Student: The target is a carboxymuconolactone decarboxylase-like domain-containing protein from Pseudomonadota.

Target sequence: MPNLNAALNQGLDAGLTISETREILVQLYAYVGFPRSLNALNELMTVVQARQQRGIEDAPGREPSQAIPVGDELLAAGTANQTKISGAPVKGPVFEFAPVINQFLQTHLFGDIFERDNLDWQSRELATVGALAATPGVEPQLRAHMAASLRVGLSAAQLGEVTEQLKKHEDAQTAERANAALKEVLAASKK

Starting minibinder sequence: SEEEEARKLREMLERVEPLMDEETREELREVLEYVESASEYRALRRILRVFFPDNEPLSPEGLRALRGSLRFFREYLRRKRQ

Predicted complex (target, then binder):
């Protein structure tokens, strides 16, 4: 946890609010699983407490402005969010084989989470790209979210910052995979 | 109520239908044939709000994505009736 502790302090020093940082870690369960997300949230709690004891006043941030819809409205909003950010409806053989996983993506990730307006979509996608880039074996998802990041307005330079951080903090193969994914996405977006 | 939600949807459609191409309006008309309940009226209004948050025209890519979302919702409603 030492690297996470430093990164959380750096984010707060750079002006992330507590709400935004917490929201990033809450959404990460969709990509790294609940155990890692819970561990990260415990670390943030410790970081915030230590900063308060040092007299540092971190901005609390905003709470979501609206209740999350339920039922048909949730599915509709989440599926529309998924479609807009992906550029098209999400389909494929895996979703035909296990349709419930897409229902979970639509209602939970793109519904329950993305309908919370205390973190913008650009920040959500940047956090997702970071998590996927650090995870071996998910290059198709990494490429999809890099494309989604461009679609919601992030720049190639902002995505490149993620690959630079991997170079500094991970092994060379991890950075190379992330750079290759970004290069492929940027070449495709020029078509 | 169903009537109240239908009224809210009609008001939104007056604002956003002119921002669509004919292909997208045709897809919307097909969805409207399936919408029956207050929650379904609200759901369609939410889809439209996702794509028209500022009541401004969409790019061709945005219109394709909207049509895809409308087709998905129509299929959802059709299956719900089975």
């Amino acid at each position: 946890m030492p690297n996470l502790n430093a990164a959380l302090n750096q984010g707060l020093d750079a002006g992330l609010t507590i709400s935004e940082t917490r929201e990033i870690l809450v959404q990460l369960y969709a990509y790294v699983g609940f155990p890692r997300s819970l561990n990260a949230l415990n670390e943030l709690m410790t970081v915030v407490q230590a900063r308060q004891q040092r007299g540092i006043e971190d901005a609390p941030g905003r709470e979501p402005s609206q209740a999350i819809p339920v039922g048909d409205e949730l599915l509709a909003a989440g599926t529309a969010n998924q479609t807009k950010i992906s550029g098209a409806p999400v389909k494929g053989p895996v979703f035909e084989f296990a349709p419930v996983i897409n229902q979970f993506l639509q209602t939970h990730l793109f519904g329950d989470i993305f309908e919370r307006d205390n973190l913008d979509w650009q920040s959500r996608e940047l956090a997702t790209v970071g998590a996927l880039a650090a995870t071996p074996g998910v290059e198709p998802q990494l490429r999809a979210h890099m494309a989604a990041s461009l679609r919601v307005g992030l720049s190639a330079a902002q995505l490149g910052e993620v690959t630079e951080q991997l170079k500094k903090h991970e092994d060379a193969q991890t950075a190379e995979r992330a750079n290759a994914a970004l290069k492929e996405v940027l070449a495709a977006s020029k078509k | 109520s169903e009537e109240e939600e239908a009224r809210k949807l009609r008001e939104m459609l007056e604002r956003v239908e002119p921002l669509m191409d004919e292909e997208t309006r045709e897809e919307l008309r097909e969805v409207l044939e399936y919408v029956e309940s207050a929650s379904e009226y609200r759901a369609l209004r939410r889809i439209l709000r996702v794509f028209f948050p500022d009541n401004e025209p969409l790019s061709p890519e945005g219109l394709r994505a909207l049509r895809g979302s409308l087709r998905f919702f129509r299929e959802y409603l059709r299956r719900k009736r089975q």

The structures here are computed rather than measured, so every effect on binding is a prediction.

The first variant changes the binder's valine 50 to alanine and glutamate 61 to isoleucine. Val50 rests against the target's Ala80, Asn81 and Lys84, and Glu61 forms a salt bridge with its Arg151. How is binding affected?

Tutor: Very negatively, the prediction says. The binder has no reliable placement on the target, so the starting design remains our baseline. Lost packing, the lost charge pair or both could be responsible.

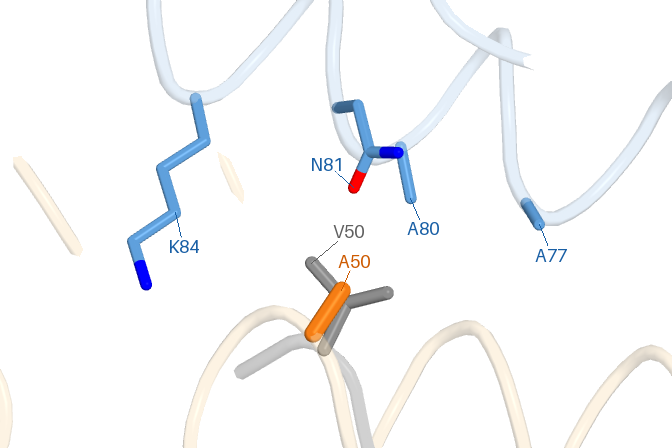
Valine 50 to alanine, with the old side chain gray, the new one orange, and target residues Ala77, Ala80, Asn81 and Lys84 blue. Each close-up shows one of several predicted models, with close polar atoms joined by dashes; a bond that most other predictions lack is treated as absent in the text.

Student: The binder's Gly68 just grazes the target's Pro89. Does glycine 68 to methionine compromise binding relative to the baseline?

Tutor: Yes, it severely compromises predicted binding, and no dependable bound arrangement emerges. There may be too little room for a long side chain there.

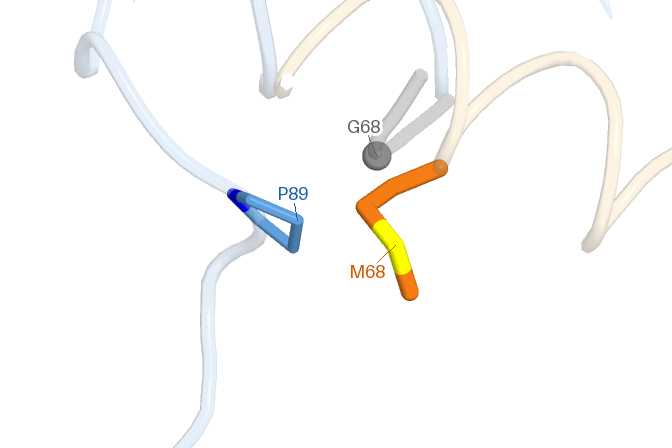
Glycine 68 to methionine, beside target Pro89.

Student: The binder's Ala43 sits against the target's Asp72. Would swapping the baseline for the alanine 43 to glycine variant improve our hit?

Tutor: Yes, it is a predicted improvement and becomes the baseline. Gly43 only brushes the target's Glu73 and Ala76. Removing the methyl group may let the helices settle together more comfortably, though the contacts don't establish that.

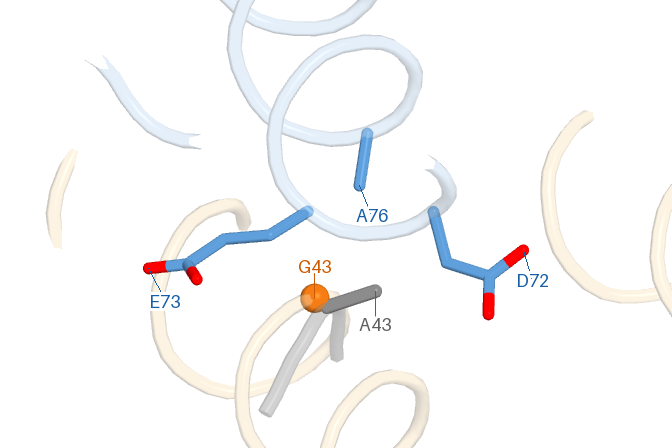
Alanine 43 to glycine, with target Asp72, Glu73 and Ala76.

Student: On this baseline, Gly68 still lightly touches the target's Pro89. Is binding worse or better with glycine 68 to methionine now?

Tutor: Far worse in the prediction, again with no trustworthy placement. Whatever disfavors methionine, perhaps crowding, persists with glycine at 43.

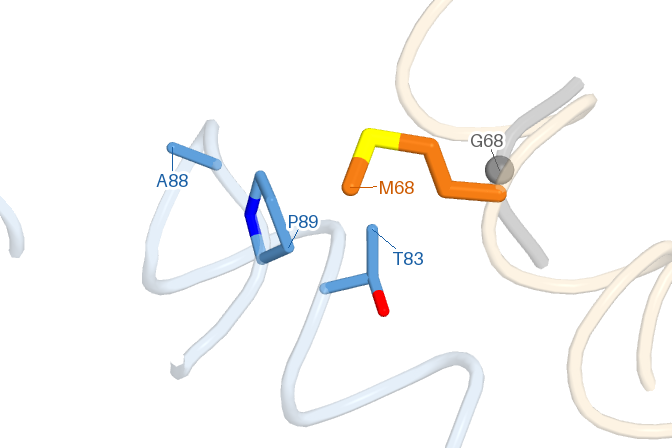
Glycine 68 to methionine, with target Thr83, Ala88 and Pro89.

Student: The binder's Phe72 lies against the target's Leu75 and Thr79. Does phenylalanine 72 to tyrosine give better affinity than the baseline has?

Tutor: No, poorer predicted affinity. Tyrosine keeps the Thr79 contact and hydrogen bonds to the target's Gln106, but leaves Leu75. The new bond may not repay the cost of drawing a hydroxyl out of water and repositioning the ring.

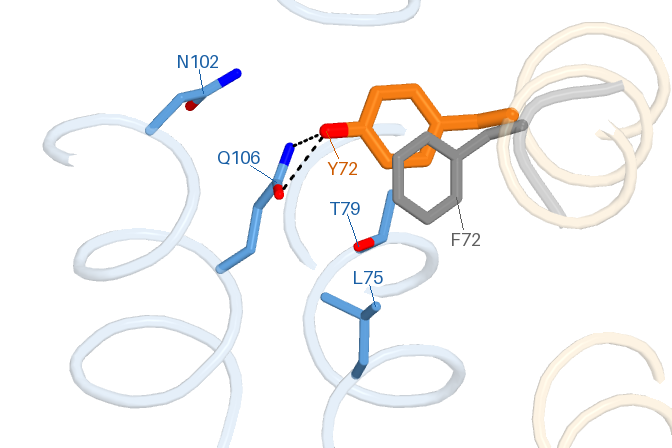
Phenylalanine 72 to tyrosine, among target Leu75, Thr79, Asn102 and Gln106.

Student: The binder's Phe51 contacts the target's Ala80 and Lys84. What happens to binding with phenylalanine 51 to tyrosine?

Tutor: It is expected to deteriorate. The ring stays against Lys84 but loses Ala80, suggesting that the hydroxyl displaces it from a useful nonpolar contact.

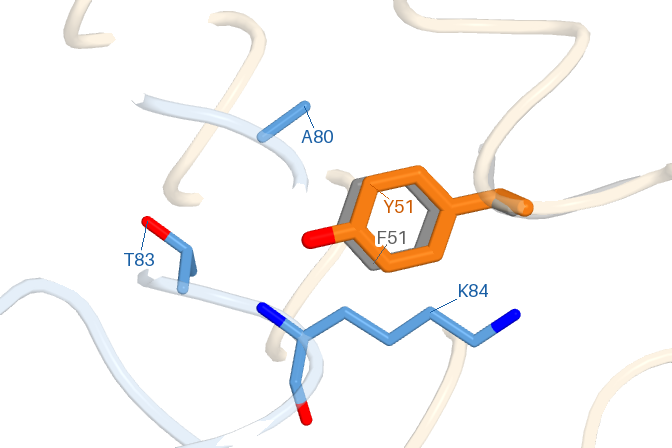
Phenylalanine 51 to tyrosine, with target Ala80, Thr83 and Lys84.

Student: The next variant combines tyrosine 34 to glutamate, phenylalanine 51 to tyrosine and serine 69 to threonine. Tyr34 has no consistent target contact, Phe51 meets the target's Ala80 and Lys84, and Ser69 skims its Thr79, Ala80 and Thr83. How is binding affected?

Tutor: Positively, by prediction, and all three mutations enter the baseline. Tyr51 keeps both contacts this time, Thr69 nestles against Thr79 and Ala80, and Glu34 has no lasting contact. Threonine's extra methyl plausibly fills a small gap. Since Tyr51 alone was unfavorable, its companions seem to matter, but neither can be singled out.

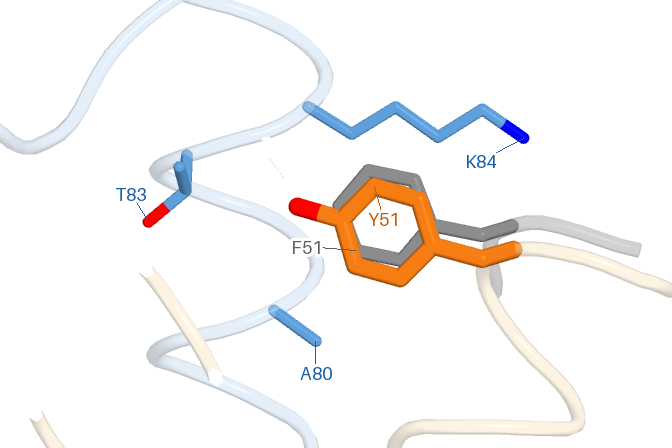
Phenylalanine 51 to tyrosine in the combined variant, with target Ala80, Thr83 and Lys84.

Student: Now take serine 37 to threonine, glutamate 40 to valine and threonine 69 to arginine. Ser37 grazes the target's Asp72, Glu40 presses against that aspartate despite their like charges, and Thr69 meets the target's Thr79 and Ala80. Would adopting this variant improve our hit?

Tutor: No, it is a large predicted setback, without a credible docked arrangement. Arginine may be too bulky for threonine's space, although the other two mutations could also contribute.

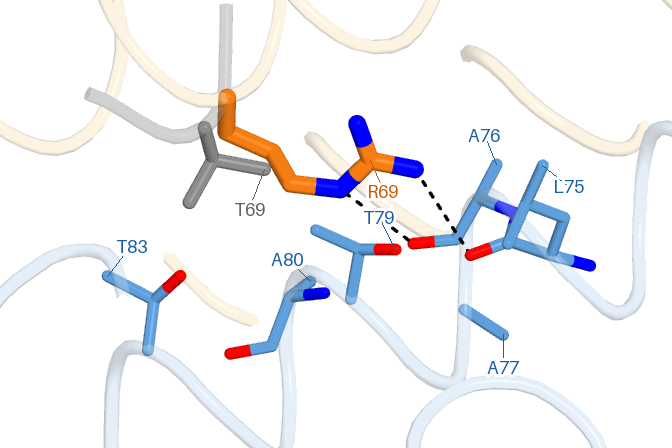
Threonine 69 to arginine, with target residues including Ala76, Thr79, Ala80 and Thr83.

Student: The binder's Arg46 lies against the target's Pro69, Glu73 and Ala77, and forms salt bridges with its Glu73 and Glu115. Is binding worse or better with arginine 46 to alanine?

Tutor: Better, as modeled, so this is the new baseline. Ala46 keeps the Ala77 contact, while the binder's Arg49 takes over the bridge to Glu73. A long, flexible side chain may be unnecessary here when a neighbor can supply the charge.

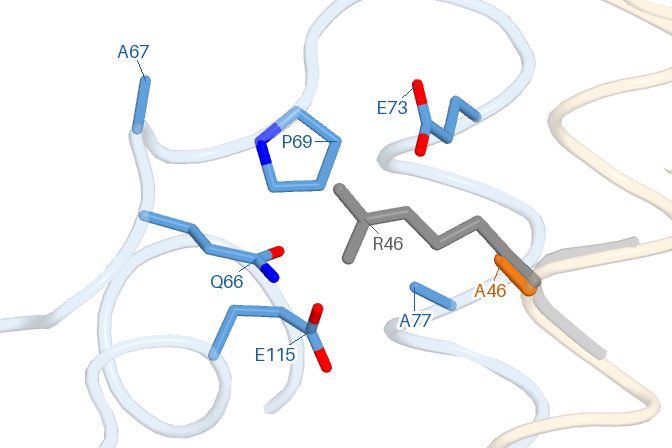
Arginine 46 to alanine, with target residues including Pro69, Glu73, Ala77 and Glu115.

Student: The binder's Tyr51 rests on the target's Ala80 and Lys84, and the binder's Lys80 pairs with the target's Asp72. Does tyrosine 51 to tryptophan with lysine 80 to arginine give better affinity than the baseline?

Tutor: No, much poorer computed affinity. Trp51 adds contact with the target's Thr83, the binder's Thr69 hydrogen bonds to that residue, and Arg80 keeps the Asp72 bridge. However, the binder's Arg49 and Glu61 lose their bridges to the target's Glu73 and Arg151. Either larger side chain might shift the binder, gaining local contacts at the expense of others.

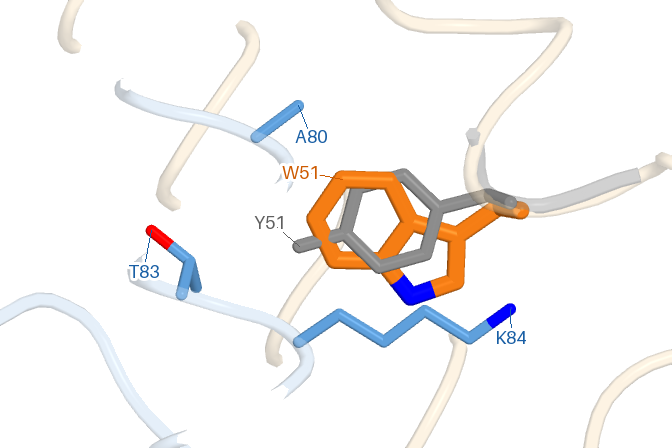
Tyrosine 51 to tryptophan, with target Ala80, Thr83 and Lys84.

Student: Back to Phe72, which touches the target's Leu75 and Thr79. What happens when the binder carries phenylalanine 72 to glutamate?

Tutor: Predicted binding stays about level, and the baseline stands. Glutamate contacts the target's Thr79 and Pro89 and forms a salt bridge with its Lys91. These may offset losing Leu75, so an aromatic ring seems dispensable here.

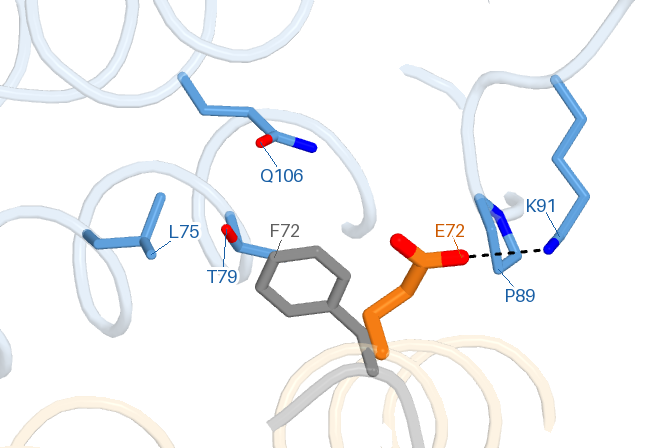
Phenylalanine 72 to glutamate, with target Leu75, Thr79, Pro89, Lys91 and Gln106.

Student: The binder's Gly43 brushes the target's Asp72, Glu73 and Ala76. The binder's Tyr76 lies against the target's Leu75 and Asp72, hydrogen bonding to the latter. How is binding affected by glycine 43 to alanine with tyrosine 76 to histidine?

Tutor: It isn't, really, in the prediction, so neither is kept. His76 preserves the hydrogen bond and the Leu75 contact. Ala43 now leans on Asp72, the binder's Ser39 stops doing so, and its Arg49 switches from the target's Glu73 to Glu115. Histidine may cover tyrosine's main roles, though the mutations could mask each other's effects.

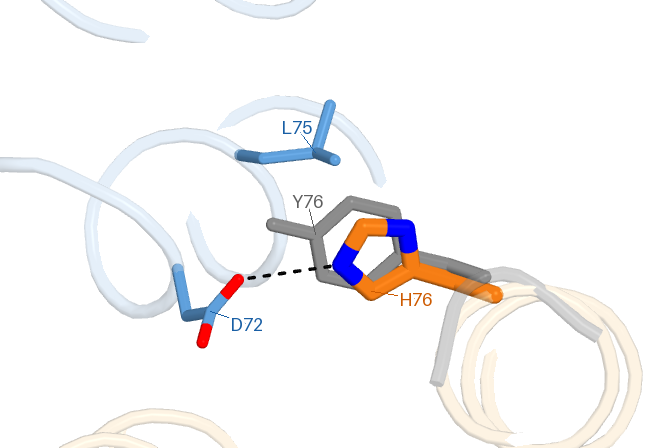
Tyrosine 76 to histidine, beside target Asp72 and Leu75.

Student: In this baseline, Thr69 sits against the target's Ala80. Does threonine 69 to asparagine compromise binding?

Tutor: Yes, predicted binding suffers greatly. Asparagine touches the target's Thr79, Ala80 and Thr83 and hydrogen bonds to Thr83. Yet the binder's Arg49 and Glu61 lose their salt bridges, and its Phe72 leaves the target's Leu75. As in the tryptophan variant, engaging Thr83 may come with an unfavorable shift of the binder.

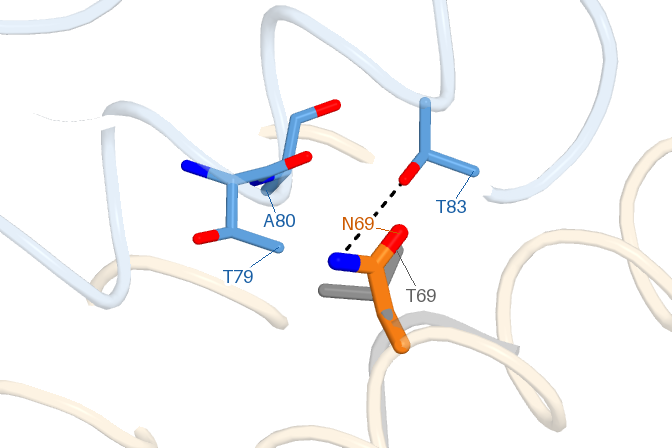
Threonine 69 to asparagine, with target Thr79, Ala80 and Thr83.

Student: At that same contact with the target's Ala80, would threonine 69 to glutamate improve our hit?

Tutor: No, it is a major computed setback, and the binder's placement becomes uncertain. A longer, charged side chain probably fits poorly against alanine, which offers nothing to balance its charge.

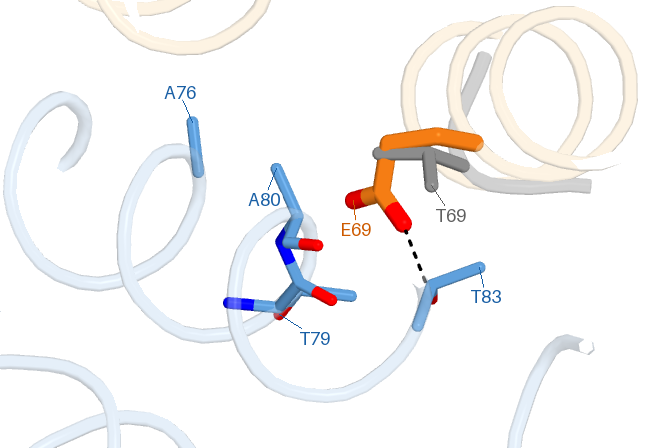
Threonine 69 to glutamate, with target Ala76, Thr79, Ala80 and Thr83.

Student: The binder's Glu61 pairs with the target's Arg151. Is binding worse or better with glutamate 61 to arginine?

Tutor: Worse, as predicted. Two positive charges now sit close together, so repulsion probably replaces attraction.

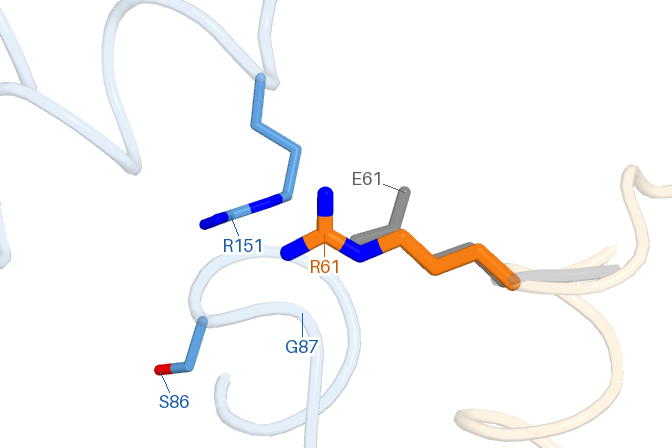
Glutamate 61 to arginine, with target Ser86, Gly87 and Arg151.

Student: Gly62 has no regular target contact, while Phe72 meets the target's Leu75 and Thr79. What happens when the binder carries glycine 62 to asparagine and phenylalanine 72 to valine?

Tutor: Binding is expected to improve, and both join the baseline. Asn62 just reaches the target's Lys84, and Val72 rests against its Thr79 and Pro89. Compact valine may suit that surface, but the gain could come from either mutation or both.

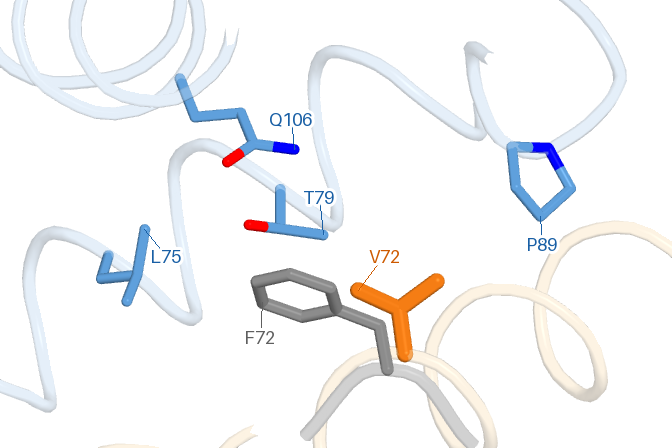
Phenylalanine 72 to valine, with target Leu75, Thr79, Pro89 and Gln106.

Student: The binder's Val50 contacts the target's Ala80, Asn81 and Lys84, with a backbone hydrogen bond to Lys84. How is binding affected by valine 50 to alanine alone?

Tutor: Negatively, in the prediction, so valine stays. The backbone bond survives, but the side-chain packing disappears. The binder's Ile47 also loses Ala80, and its Tyr51 loses a hydrogen bond to the Lys84 backbone. Valine's branches seem to support this whole patch.

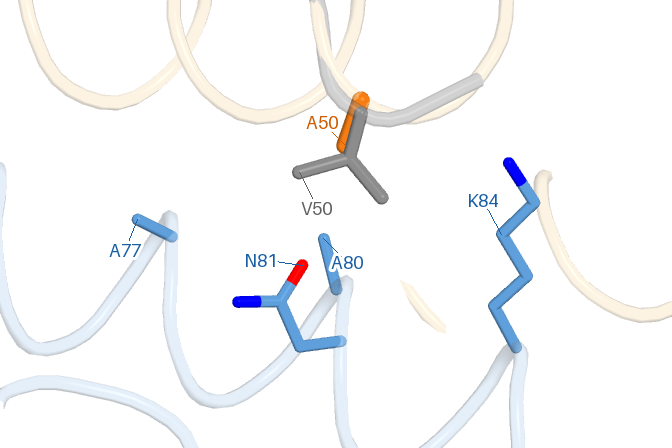
Valine 50 to alanine, with target Ala77, Ala80, Asn81 and Lys84.

Student: Which design comes out best overall?

Tutor: The current baseline, predicted to bind far better than the start. It carries tyrosine 34 to glutamate, alanine 43 to glycine, arginine 46 to alanine, phenylalanine 51 to tyrosine, glycine 62 to asparagine, serine 69 to threonine and phenylalanine 72 to valine.

Final sequence: SEEEEARKLREMLERVEPLMDEETREELREVLEEVESASEYRGLRAILRVYFPDNEPLSPENLRALRGTLRVFREYLRRKRQ

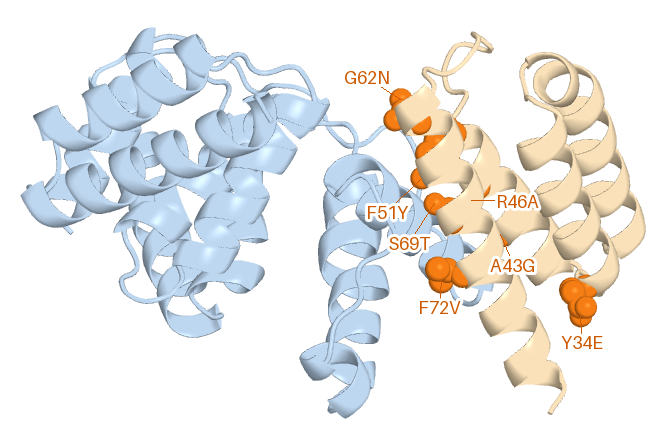
The final complex, with the target pale blue, the binder pale orange and side chains that differ from the start as orange spheres.

Student: So what does this target want from a binder?

Tutor: The predictions favor two binder helices fitted closely to the target helix running from Asp72 to Lys84. In the confidently modeled final interface, the binder's Ala46, Ile47, Val50, Tyr51 and Phe73 supply nonpolar surface over the target's Ala76, Ala77 and Ala80. The target's acidic Asp72 takes hydrogen bonds from the binder's Ser39 and Tyr76 and a salt bridge from Lys80, while the target's Glu73 pairs with the binder's Arg42 and Arg49.

Single binder mutations favor small residues at 43 and 46, valine over alanine at 50, and threonine over asparagine or glutamate at 69. Position 72 is more permissive, although valine there, like tyrosine at 51, is favored only as part of a combination.

The predictions argue against methionine at 68 and tyrosine at 72. They also disfavor a positive charge at 61, even though its salt bridge is absent from the final interface. Above all, they favor preserving the overall fit over adding a hydrogen bond that costs contacts elsewhere.